Designing a nanobody against a plant autophagy-related protein

The target is an autophagy-related protein from Pentapetalae, a large group of flowering plants.

Target sequence: MGKATAKRFKEEFTLEQRVQESRDMIAKHPDRVPVVAERYKKSDLPDLDKKKFLVPRDMPVGQFIRTLSGRLGVDPGKAMFVFVGNTLPQISSTIESVYNSYKEEDGFLYMCYGTENTFGSL

The binder is a nanobody, a single antibody domain, of 117 residues.

Starting sequence: EVQLVESGGGLVQPGGSLRLSCVGSGRLDSADAMGWYRQAPGQEPEFLARIESDGSTKYADSVKGRFTISRDLAKSTVYLQMDYLKPEDTAVYYCNAIFRRLRIAAWGQGTQVTVSS

Here is the predicted structure of the unmutated complex.
Amino acid sequence: MGKATAKRFKEEFTLEQRVQESRDMIAKHPDRVPVVAERYKKSDLPDLDKKKFLVPRDMPVGQFIRTLSGRLGVDPGKAMFVFVGNTLPQISSTIESVYNSYKEEDGFLYMCYGTENTFGSL
Amino acid sequence: EVQLVESGGGLVQPGGSLRLSCVGSGRLDSADAMGWYRQAPGQEPEFLARIESDGSTKYADSVKGRFTISRDLAKSTVYLQMDYLKPEDTAVYYCNAIFRRLRIAAWGQGTQVTVSS
Repeated sequence: MGKATAKRFKEEFTLEQRVQESRDMIAKHPDRVPVVAERYKKSDLPDLDKKKFLVPRDMPVGQFIRTLSGRLGVDPGKAMFVFVGNTLPQISSTIESVYNSYKEEDGFLYMCYGTENTFGSL
Repeated sequence: EVQLVESGGGLVQPGGSLRLSCVGSGRLDSADAMGWYRQAPGQEPEFLARIESDGSTKYADSVKGRFTISRDLAKSTVYLQMDYLKPEDTAVYYCNAIFRRLRIAAWGQGTQVTVSS
């Protein structure tokens, strides 16, 4: 019996739906940017129930990681990373700067989360 | 705020050596661990080495015996000595600092290492 893989946001919604959603989110909240956060495929962390976030433009990446760790109940003995594309953003970068550099054609910034063990550190 | 800056990358011939440095600004002495990772184009990041606050170290099997992590806490610096370099070691090398209490890893921007004739 194969395991069902949780659907990615891009598999769940068409490009047209995602474009309209990101535009609506930005129009309602111009001081924020739309972010989709999903589990890195090799991480042992749980999937988020809620994948979409409206994140203040001036929020540092590190603060957003702390928000995710709280929602996920990450063990205090572990440190989280986020991936954006093939990049590990600096925690001092603002979400706005990362959004402007890496947002996708649908207007969302996509992040994957994992822990320090994700890349073979054990 | 902790910022990390890697240096010491460059072009080296196969069999050569490089020493990478990672200088931290801020409170690097409060980090629970410091480490090195690398990422080749089109590949996922790969763990290489970690040094814990108690001085204990761990290495990925792919680099054990060739790479050595060390640190100088007075200079807020972690090092990666790389010996017997091979073309497959070509990558961008990143250092990190782990703050488990905060559940955050800080990363540098990377330094390019190219092993080629």

Residues are numbered sequentially along each chain, without an antibody numbering scheme. The site on the target includes a helical face bearing G62, I65, R66 and S69, a loop from V74 to A79, and a strand carrying M80, F81 and F83. It extends to the loop around L88 and I91, the loop from Y40 to K42, and the C-terminal stretch from E116 to L122.

The binder's CDR3 loop lies against the helix and strand, while its framework and CDR2 meet the C-terminal stretch. Each step makes one mutation in the parent sequence, meaning the best design so far, and compares the two. All the structures and outcomes here express how a prediction model sees the interface, and none comes from an experiment.

We begin with K58T in CDR2, where the lysine only grazes target S121 and L122. The mutation is predicted to be neutral. Threonine makes no consistent contact, and the hydrogen bond from binder R50 to target S121 also disappears. The lysine probably contributes little at this edge of the site, and the parent sequence is unchanged.

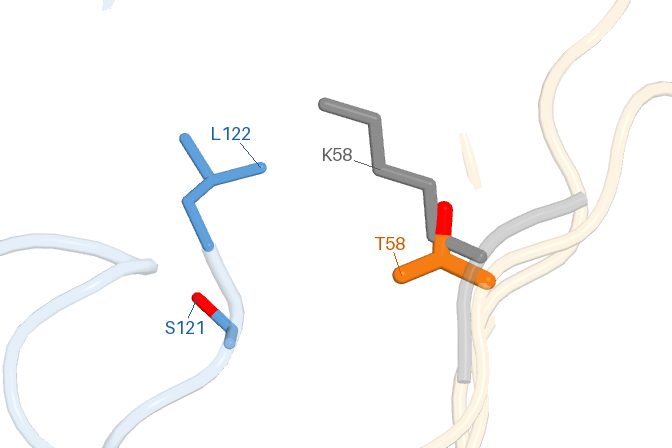
K58T beside target S121 and L122, with the old side chain in gray, the new one in orange and target residues in blue. These views use one predicted model apiece and draw its polar contacts as dashes; the text goes by what most predictions agree on, which may be fewer bonds.

Next is R100H in CDR3. The arginine rests on target G77, hydrogen bonds to its backbone and forms a salt bridge with target E116. The modelled interface improves, and H100 enters the parent sequence. Histidine keeps both interactions with G77, replaces the salt bridge with a hydrogen bond to E116, and adds packing on target K78, although binder R50 loses its bond to S121. A compact, mostly uncharged ring may suit this spot because it can serve the same polar partners without placing a positive charge near K78.

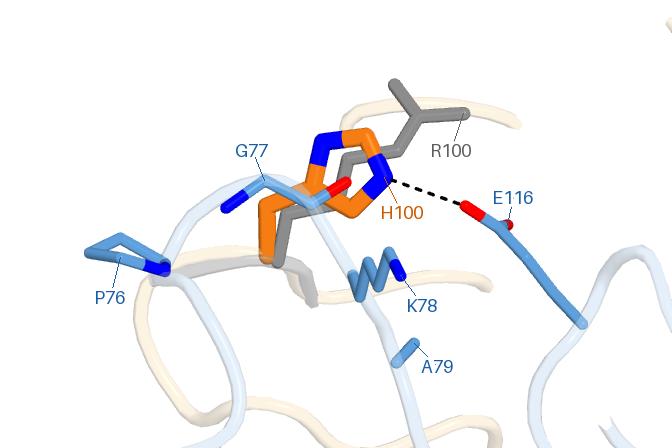
R100H with target P76, G77, K78, A79 and E116.

R50I alters a CDR2 arginine that, in the current parent sequence, forms a salt bridge with target E116 and packs on L122. The variant scores about level with the parent and is not kept. Isoleucine still touches L122, as binder F47 now does too, but the salt bridge is gone. Either that charge pair is worth little or the added nonpolar contact makes up for it.

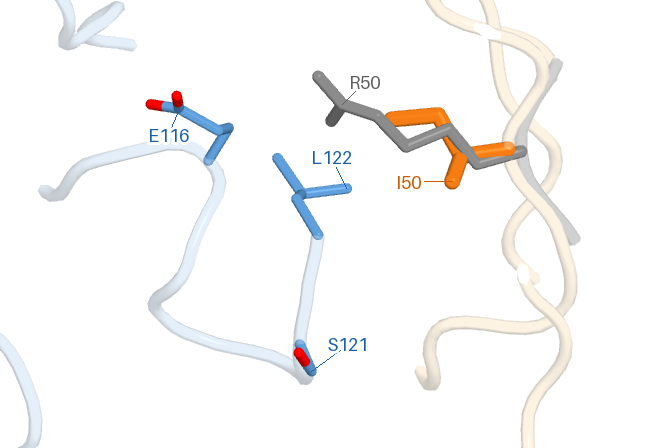
R50I with target E116, S121 and L122.

L102Y takes us back to CDR3, where the leucine uses its backbone to hydrogen bond with R66 on the target helix. Predicted binding is essentially unchanged, so the leucine stays. With tyrosine the hydrogen bond gives way to a glancing contact with R66. An aromatic ring can stack against an arginine, but no such pairing appears here.

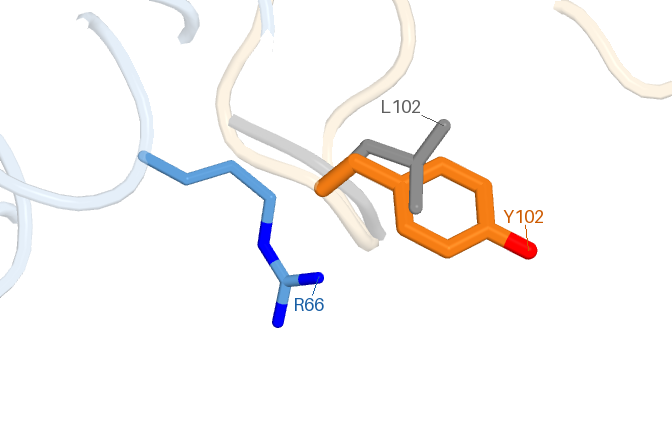
L102Y beside target R66.

L102F places a ring with no hydroxyl at the same position, again starting from the leucine and its backbone bond to target R66. The calculation has no preference between the two, and the parent sequence stands. Like tyrosine, phenylalanine only brushes R66, which suggests that extra bulk here finds nothing useful to cover.

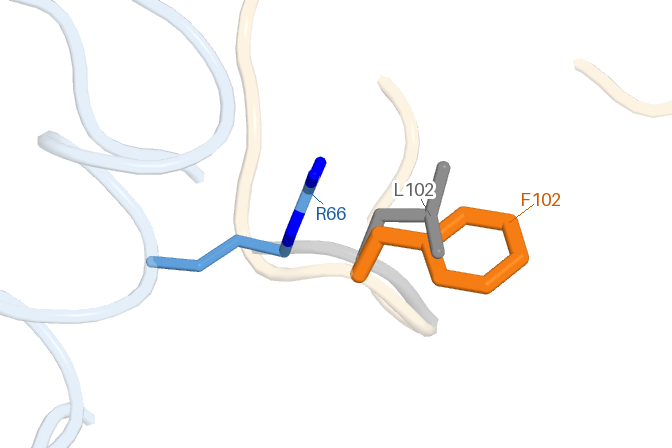
L102F beside target R66.

R103E reverses the charge of the neighboring residue. The arginine lies against target S69 and P76 and hydrogen bonds to the backbone of V74, while its own main chain pairs with that of M80. This mutation is predicted to be deleterious and is dropped. Glutamate keeps the M80 pairing and forms a hydrogen bond to S69, but loses the packing and the bond to V74. A backbone carbonyl needs a hydrogen bond donor, a role that arginine can fill and a carboxylate cannot, and this is a likely part of the cost.

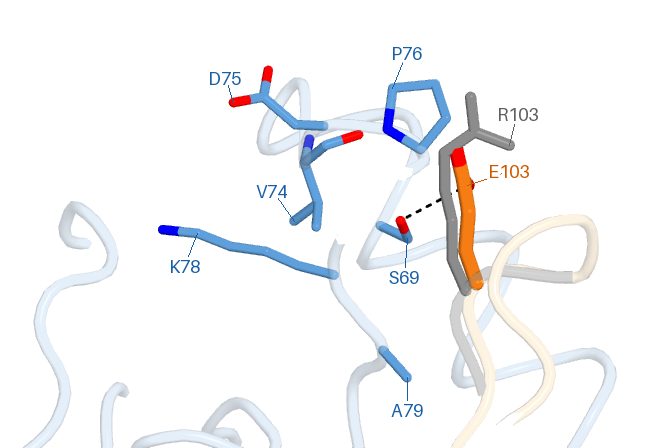
R103E with target S69, V74, D75, P76, K78 and A79.

R103L substitutes a nonpolar side chain for that same arginine, with its packing on target S69 and P76 and its bond to V74. The variant scores below the parent sequence, which keeps R103. Leucine preserves the packing and the main-chain pairing with M80, so the evident loss is the V74 hydrogen bond. Covering the surface appears to be insufficient without the polar tip.

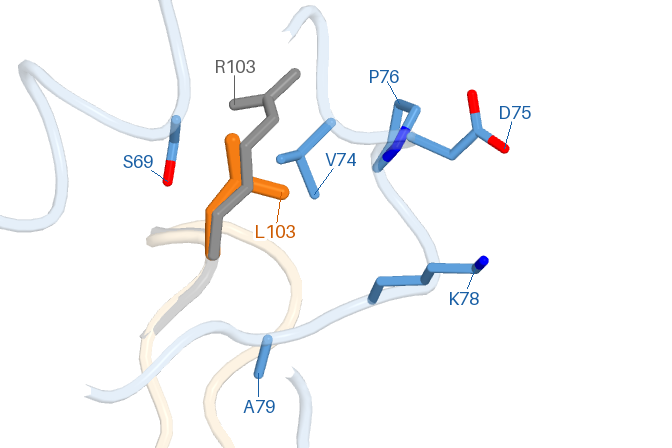
R103L with target S69, V74, D75, P76, K78 and A79.

L102Q puts a polar amide in place of the leucine whose backbone bonds to target R66. The mutation is favored by the calculation, and the parent sequence now carries H100 and Q102. Glutamine itself hardly touches R66, just as the aromatic residues did. The gains are elsewhere: binder E1 forms a salt bridge with R66 and packs on target I91, and binder I104 reaches target I65. The benefit may come from a small adjustment in how the nanobody sits, though the contacts do not show why glutamine would cause it.

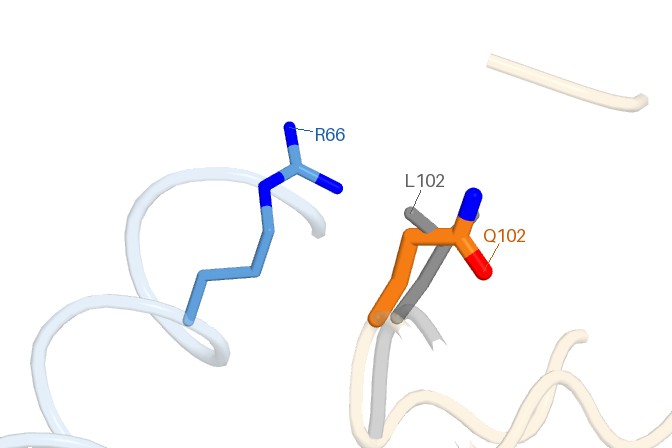
L102Q beside target R66.

I104R introduces a long, charged side chain where isoleucine nestles among target G62, I65, R66 and I91. Predicted binding is much weaker, and the mutation is rejected. The model can no longer place the binder with confidence, so there are no new contacts to interpret. The isoleucine appears to fill a largely nonpolar hollow between the helix and I91, where an arginine would have to bury its charge close to the target's own R66.

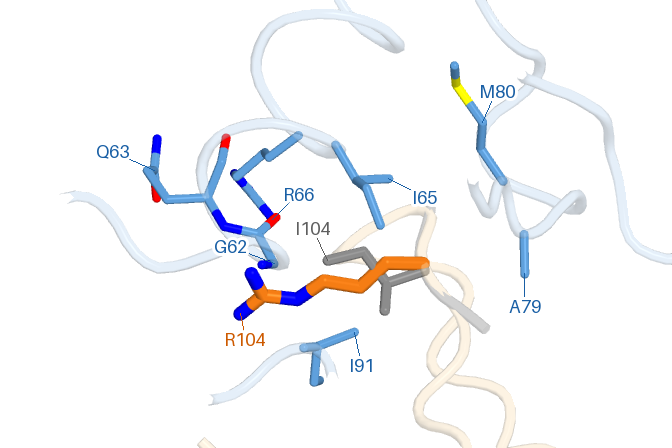
I104R with target G62, Q63, I65, R66, A79, M80 and I91.

A105G removes a single methyl group. The alanine packs on target F81 and makes a main-chain hydrogen bond with M80. The modelled interface deteriorates, and alanine is retained. Glycine keeps the M80 bond but loses F81, and a new hydrogen bond from binder Q102 to target R66 does not make up the difference. Lost packing is the simplest explanation, and glycine's flexibility may also make this segment harder to hold against the target strand.

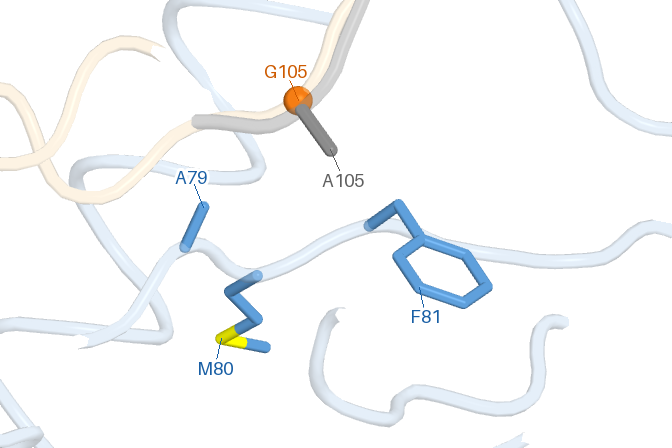
A105G with target A79, M80 and F81.

I98L exchanges one isomer for another at a CDR3 position that touches target A79 and E116. The result is a tie with the parent sequence, which remains as it is. Leucine touches the same residues, while binder Q3 loses its hydrogen bond and packing with target S92. The position seems indifferent to where the side chain branches, at least between these two similar residues.

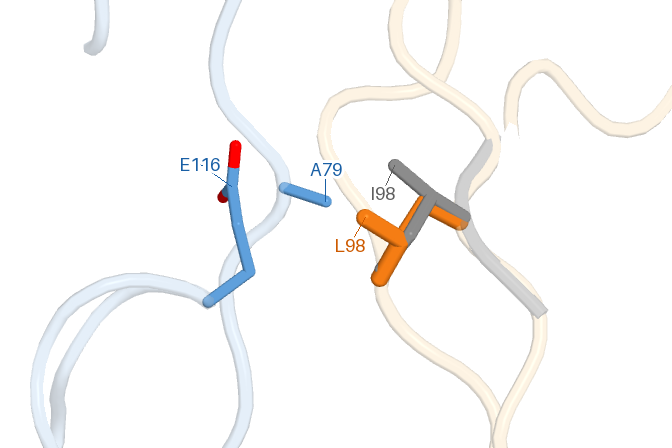
I98L with target A79 and E116.

R103M offers a long, flexible, uncharged side chain. In the current parent sequence, the arginine packs on target V74 and P76, bonds to the V74 backbone and pairs with M80. The calculation disfavors the mutation, so it is discarded. Methionine holds on to P76 and the M80 pairing but loses V74 altogether. It resembles the stalk of arginine without the donor groups at the end, which again points to the hydrogen bond.

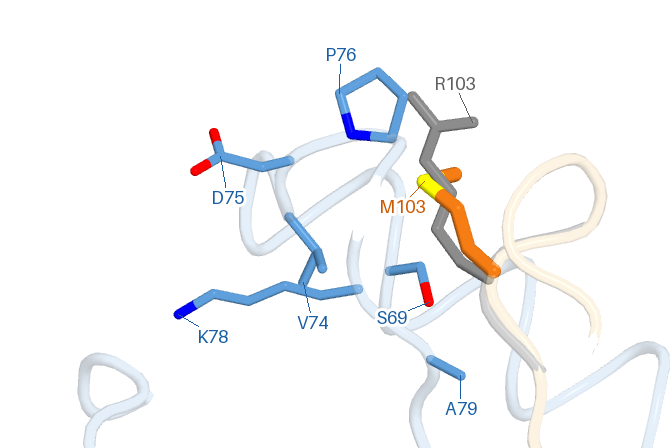
R103M with target S69, V74, D75, P76, K78 and A79.

R50K keeps the positive charge of a residue that now hydrogen bonds to target S121. The variant scores neither above nor below the parent sequence and is set aside. Lysine makes only a faint contact with S121. R50 has changed partners from one parent to another, and both isoleucine and lysine are tolerated, so its contacts are probably peripheral.

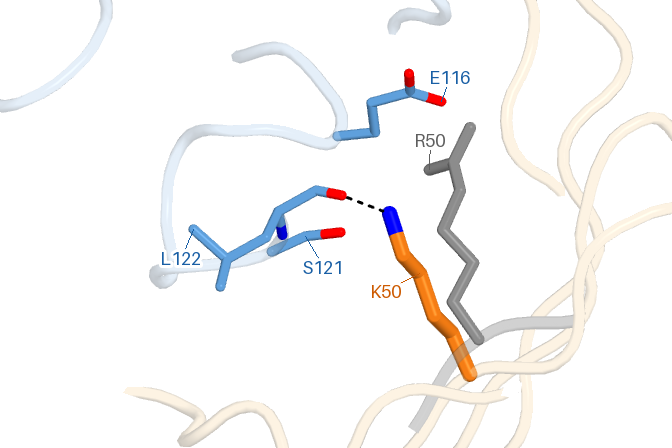
R50K with target E116, S121 and L122.

R103L is now made in the background containing Q102, where the arginine touches target V74 and P76 and bonds to the backbones of V74 and M80. Predicted binding is weaker, and R103 stays. Leucine packs on S69 and keeps the M80 pairing, and binder K58 gains a hydrogen bond to the backbone of target L122. Every replacement at 103 preserves the main-chain bond and loses the side-chain bond to V74, making the latter the best candidate for the shared penalty.

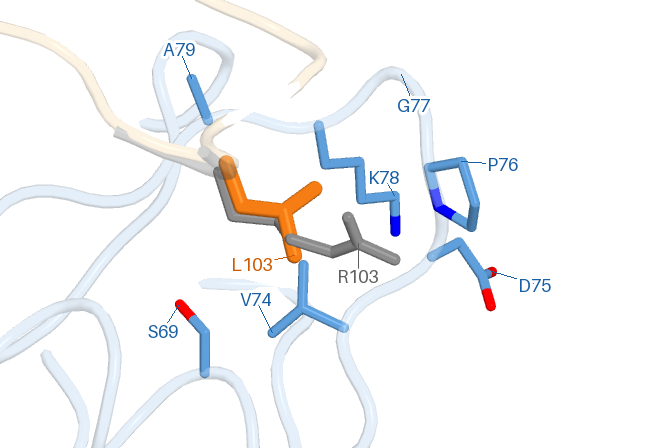
R103L in the Q102 background, with target S69, V74, D75, P76, G77, K78 and A79.

I104S puts a small polar residue in place of the isoleucine that contacts target G62, I65, R66 and I91. It scores far below the parent sequence and is not adopted. As with arginine, no reliable binding pose emerges. Serine is too small to clash and carries no charge, so the common cause is likely the loss of a nonpolar side chain that fills the hollow and anchors CDR3.

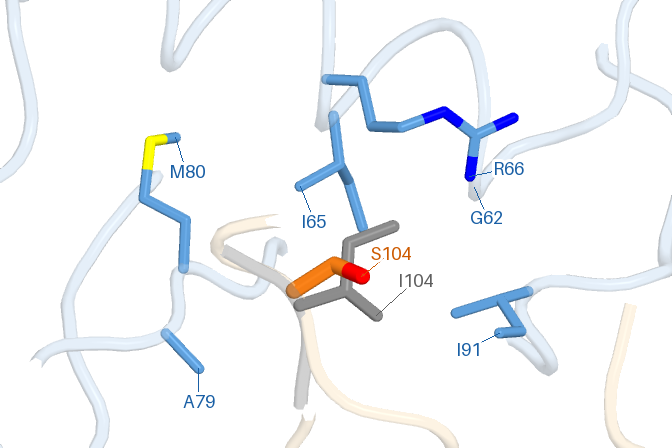
I104S with target G62, I65, R66, A79, M80 and I91.

K58R changes a lysine that at this point packs on target L122. The modelled interface is about as good as before, and the parent sequence keeps lysine. Arginine retains the packing and adds a hydrogen bond to the backbone of target S121. An extra bond to a chain end that is probably mobile and exposed to water may be worth little, in keeping with the neutral result for threonine.

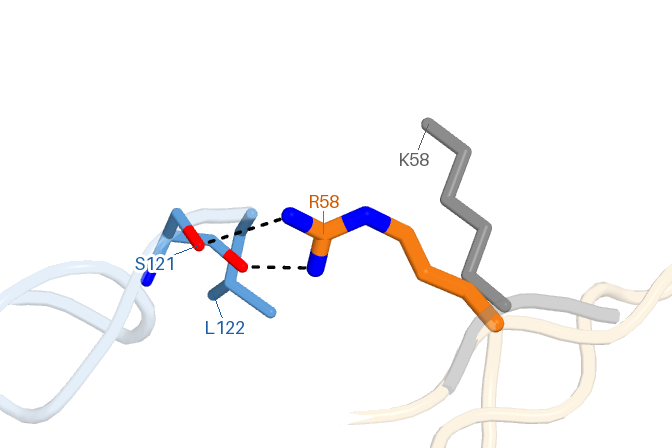
K58R with target S121 and L122.

A105Q lengthens the alanine that touches target F81 and pairs with the M80 main chain. The predicted effect is neutral, so the mutation is not carried forward. Glutamine keeps that pairing, packs on target A79, M80, F81 and E116, and hydrogen bonds to the A79 backbone. Meanwhile binder Y37 loses its bond to the backbone of target E116, and binder E44 loses packing on target K42. There is evidently room for a larger residue, but these losses, or the cost of burying an amide, may cancel the gain.

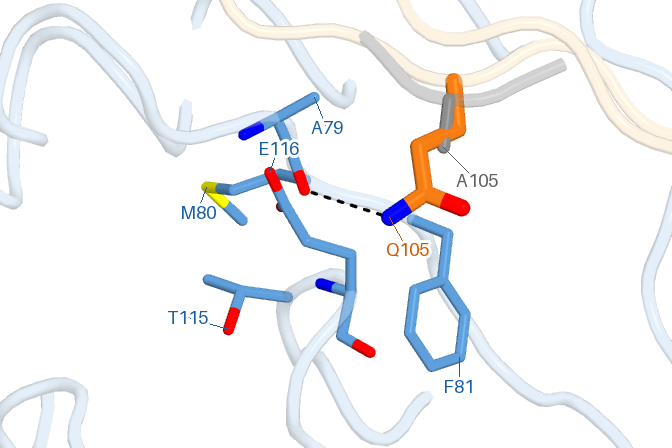
A105Q with target A79, M80, F81, T115 and E116.

A105I replaces the same alanine, with its F81 contact and M80 pairing, by a branched hydrocarbon. This mutation is predicted to be beneficial, and I105 joins H100 and Q102 in the parent sequence. Isoleucine keeps the main-chain bond and packs on target A79, M80, F81 and E116. It covers the same residues as glutamine with no polar group to bury. Its branching at the beta carbon also favors an extended backbone, which may help it lie along the target strand.

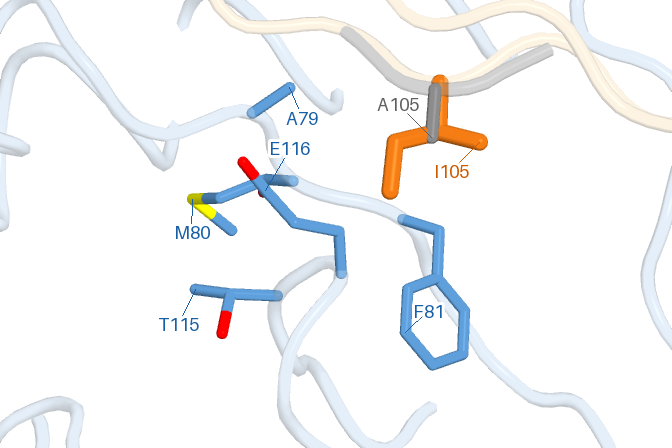
A105I with target A79, M80, F81, T115 and E116.

I105N exchanges that isoleucine, packed against target A79, M80, F81 and E116, for a polar residue of similar size. The modelled interface deteriorates sharply, and isoleucine remains. Asparagine keeps the main-chain bond and touches A79 and F81, but no longer packs on M80 or E116. New contacts from binder K58 to the backbone of target S121 and from binder I104 to target R66 do not compensate. Asparagine may bury an amide without gaining the reach or the A79 hydrogen bond that glutamine has, though the contacts only partly explain so large a drop.

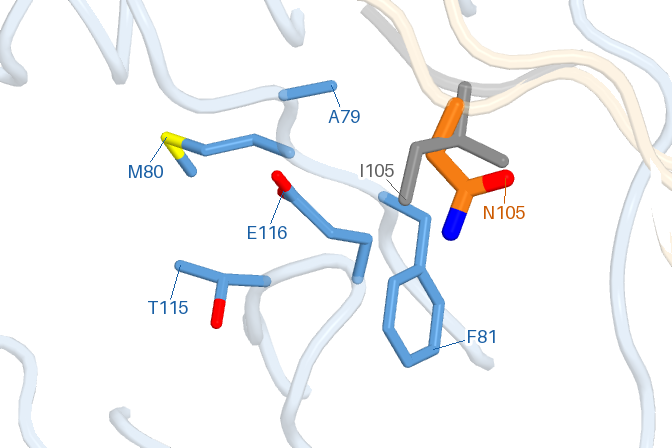
I105N with target A79, M80, F81, T115 and E116.

The best design overall carries R100H, L102Q and A105I. It scores far above the starting sequence, and its interface is predicted with confidence.

Final sequence: EVQLVESGGGLVQPGGSLRLSCVGSGRLDSADAMGWYRQAPGQEPEFLARIESDGSTKYADSVKGRFTISRDLAKSTVYLQMDYLKPEDTAVYYCNAIFHRQRIIAWGQGTQVTVSS

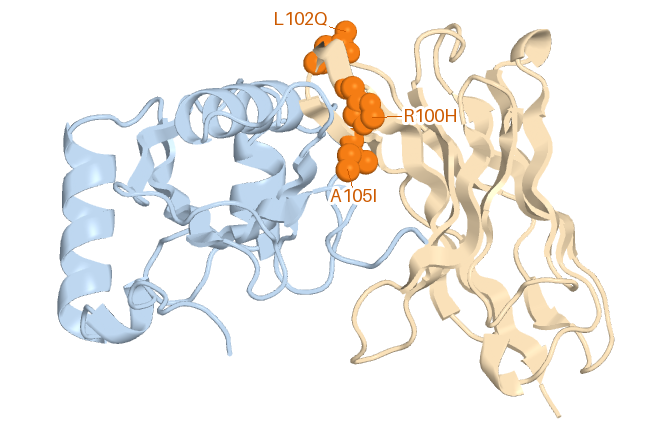
The final complex, with the target in pale blue, the binder in pale orange and the side chains that differ from the start as orange spheres.

For this target, the predictions favor a CDR3 that pairs its main chain with target M80 and presents well-matched side chains at positions 103 to 105. Position 103 prefers arginine, which reaches the backbone of target V74 and packs on P76. Position 104 calls for a nonpolar residue such as isoleucine against target G62, I65 and I91. Position 105 does best with isoleucine covering target A79, M80, F81 and E116. Nearby, histidine is favored over arginine at 100, where it meets target G77, K78 and E116, and glutamine is favored at 102, apparently for indirect reasons.

Binder positions 50, 58 and 98 tolerate the replacements tried but gain nothing from them. The framework adds aromatic and nonpolar contacts, with binder Y37 and P45 on target F119 and binder W107 on target F81 and L88, although no step tests their importance. The changes that the predictions argue against are acidic or purely nonpolar side chains at 103, charged or small polar ones at 104, and glycine or asparagine at 105.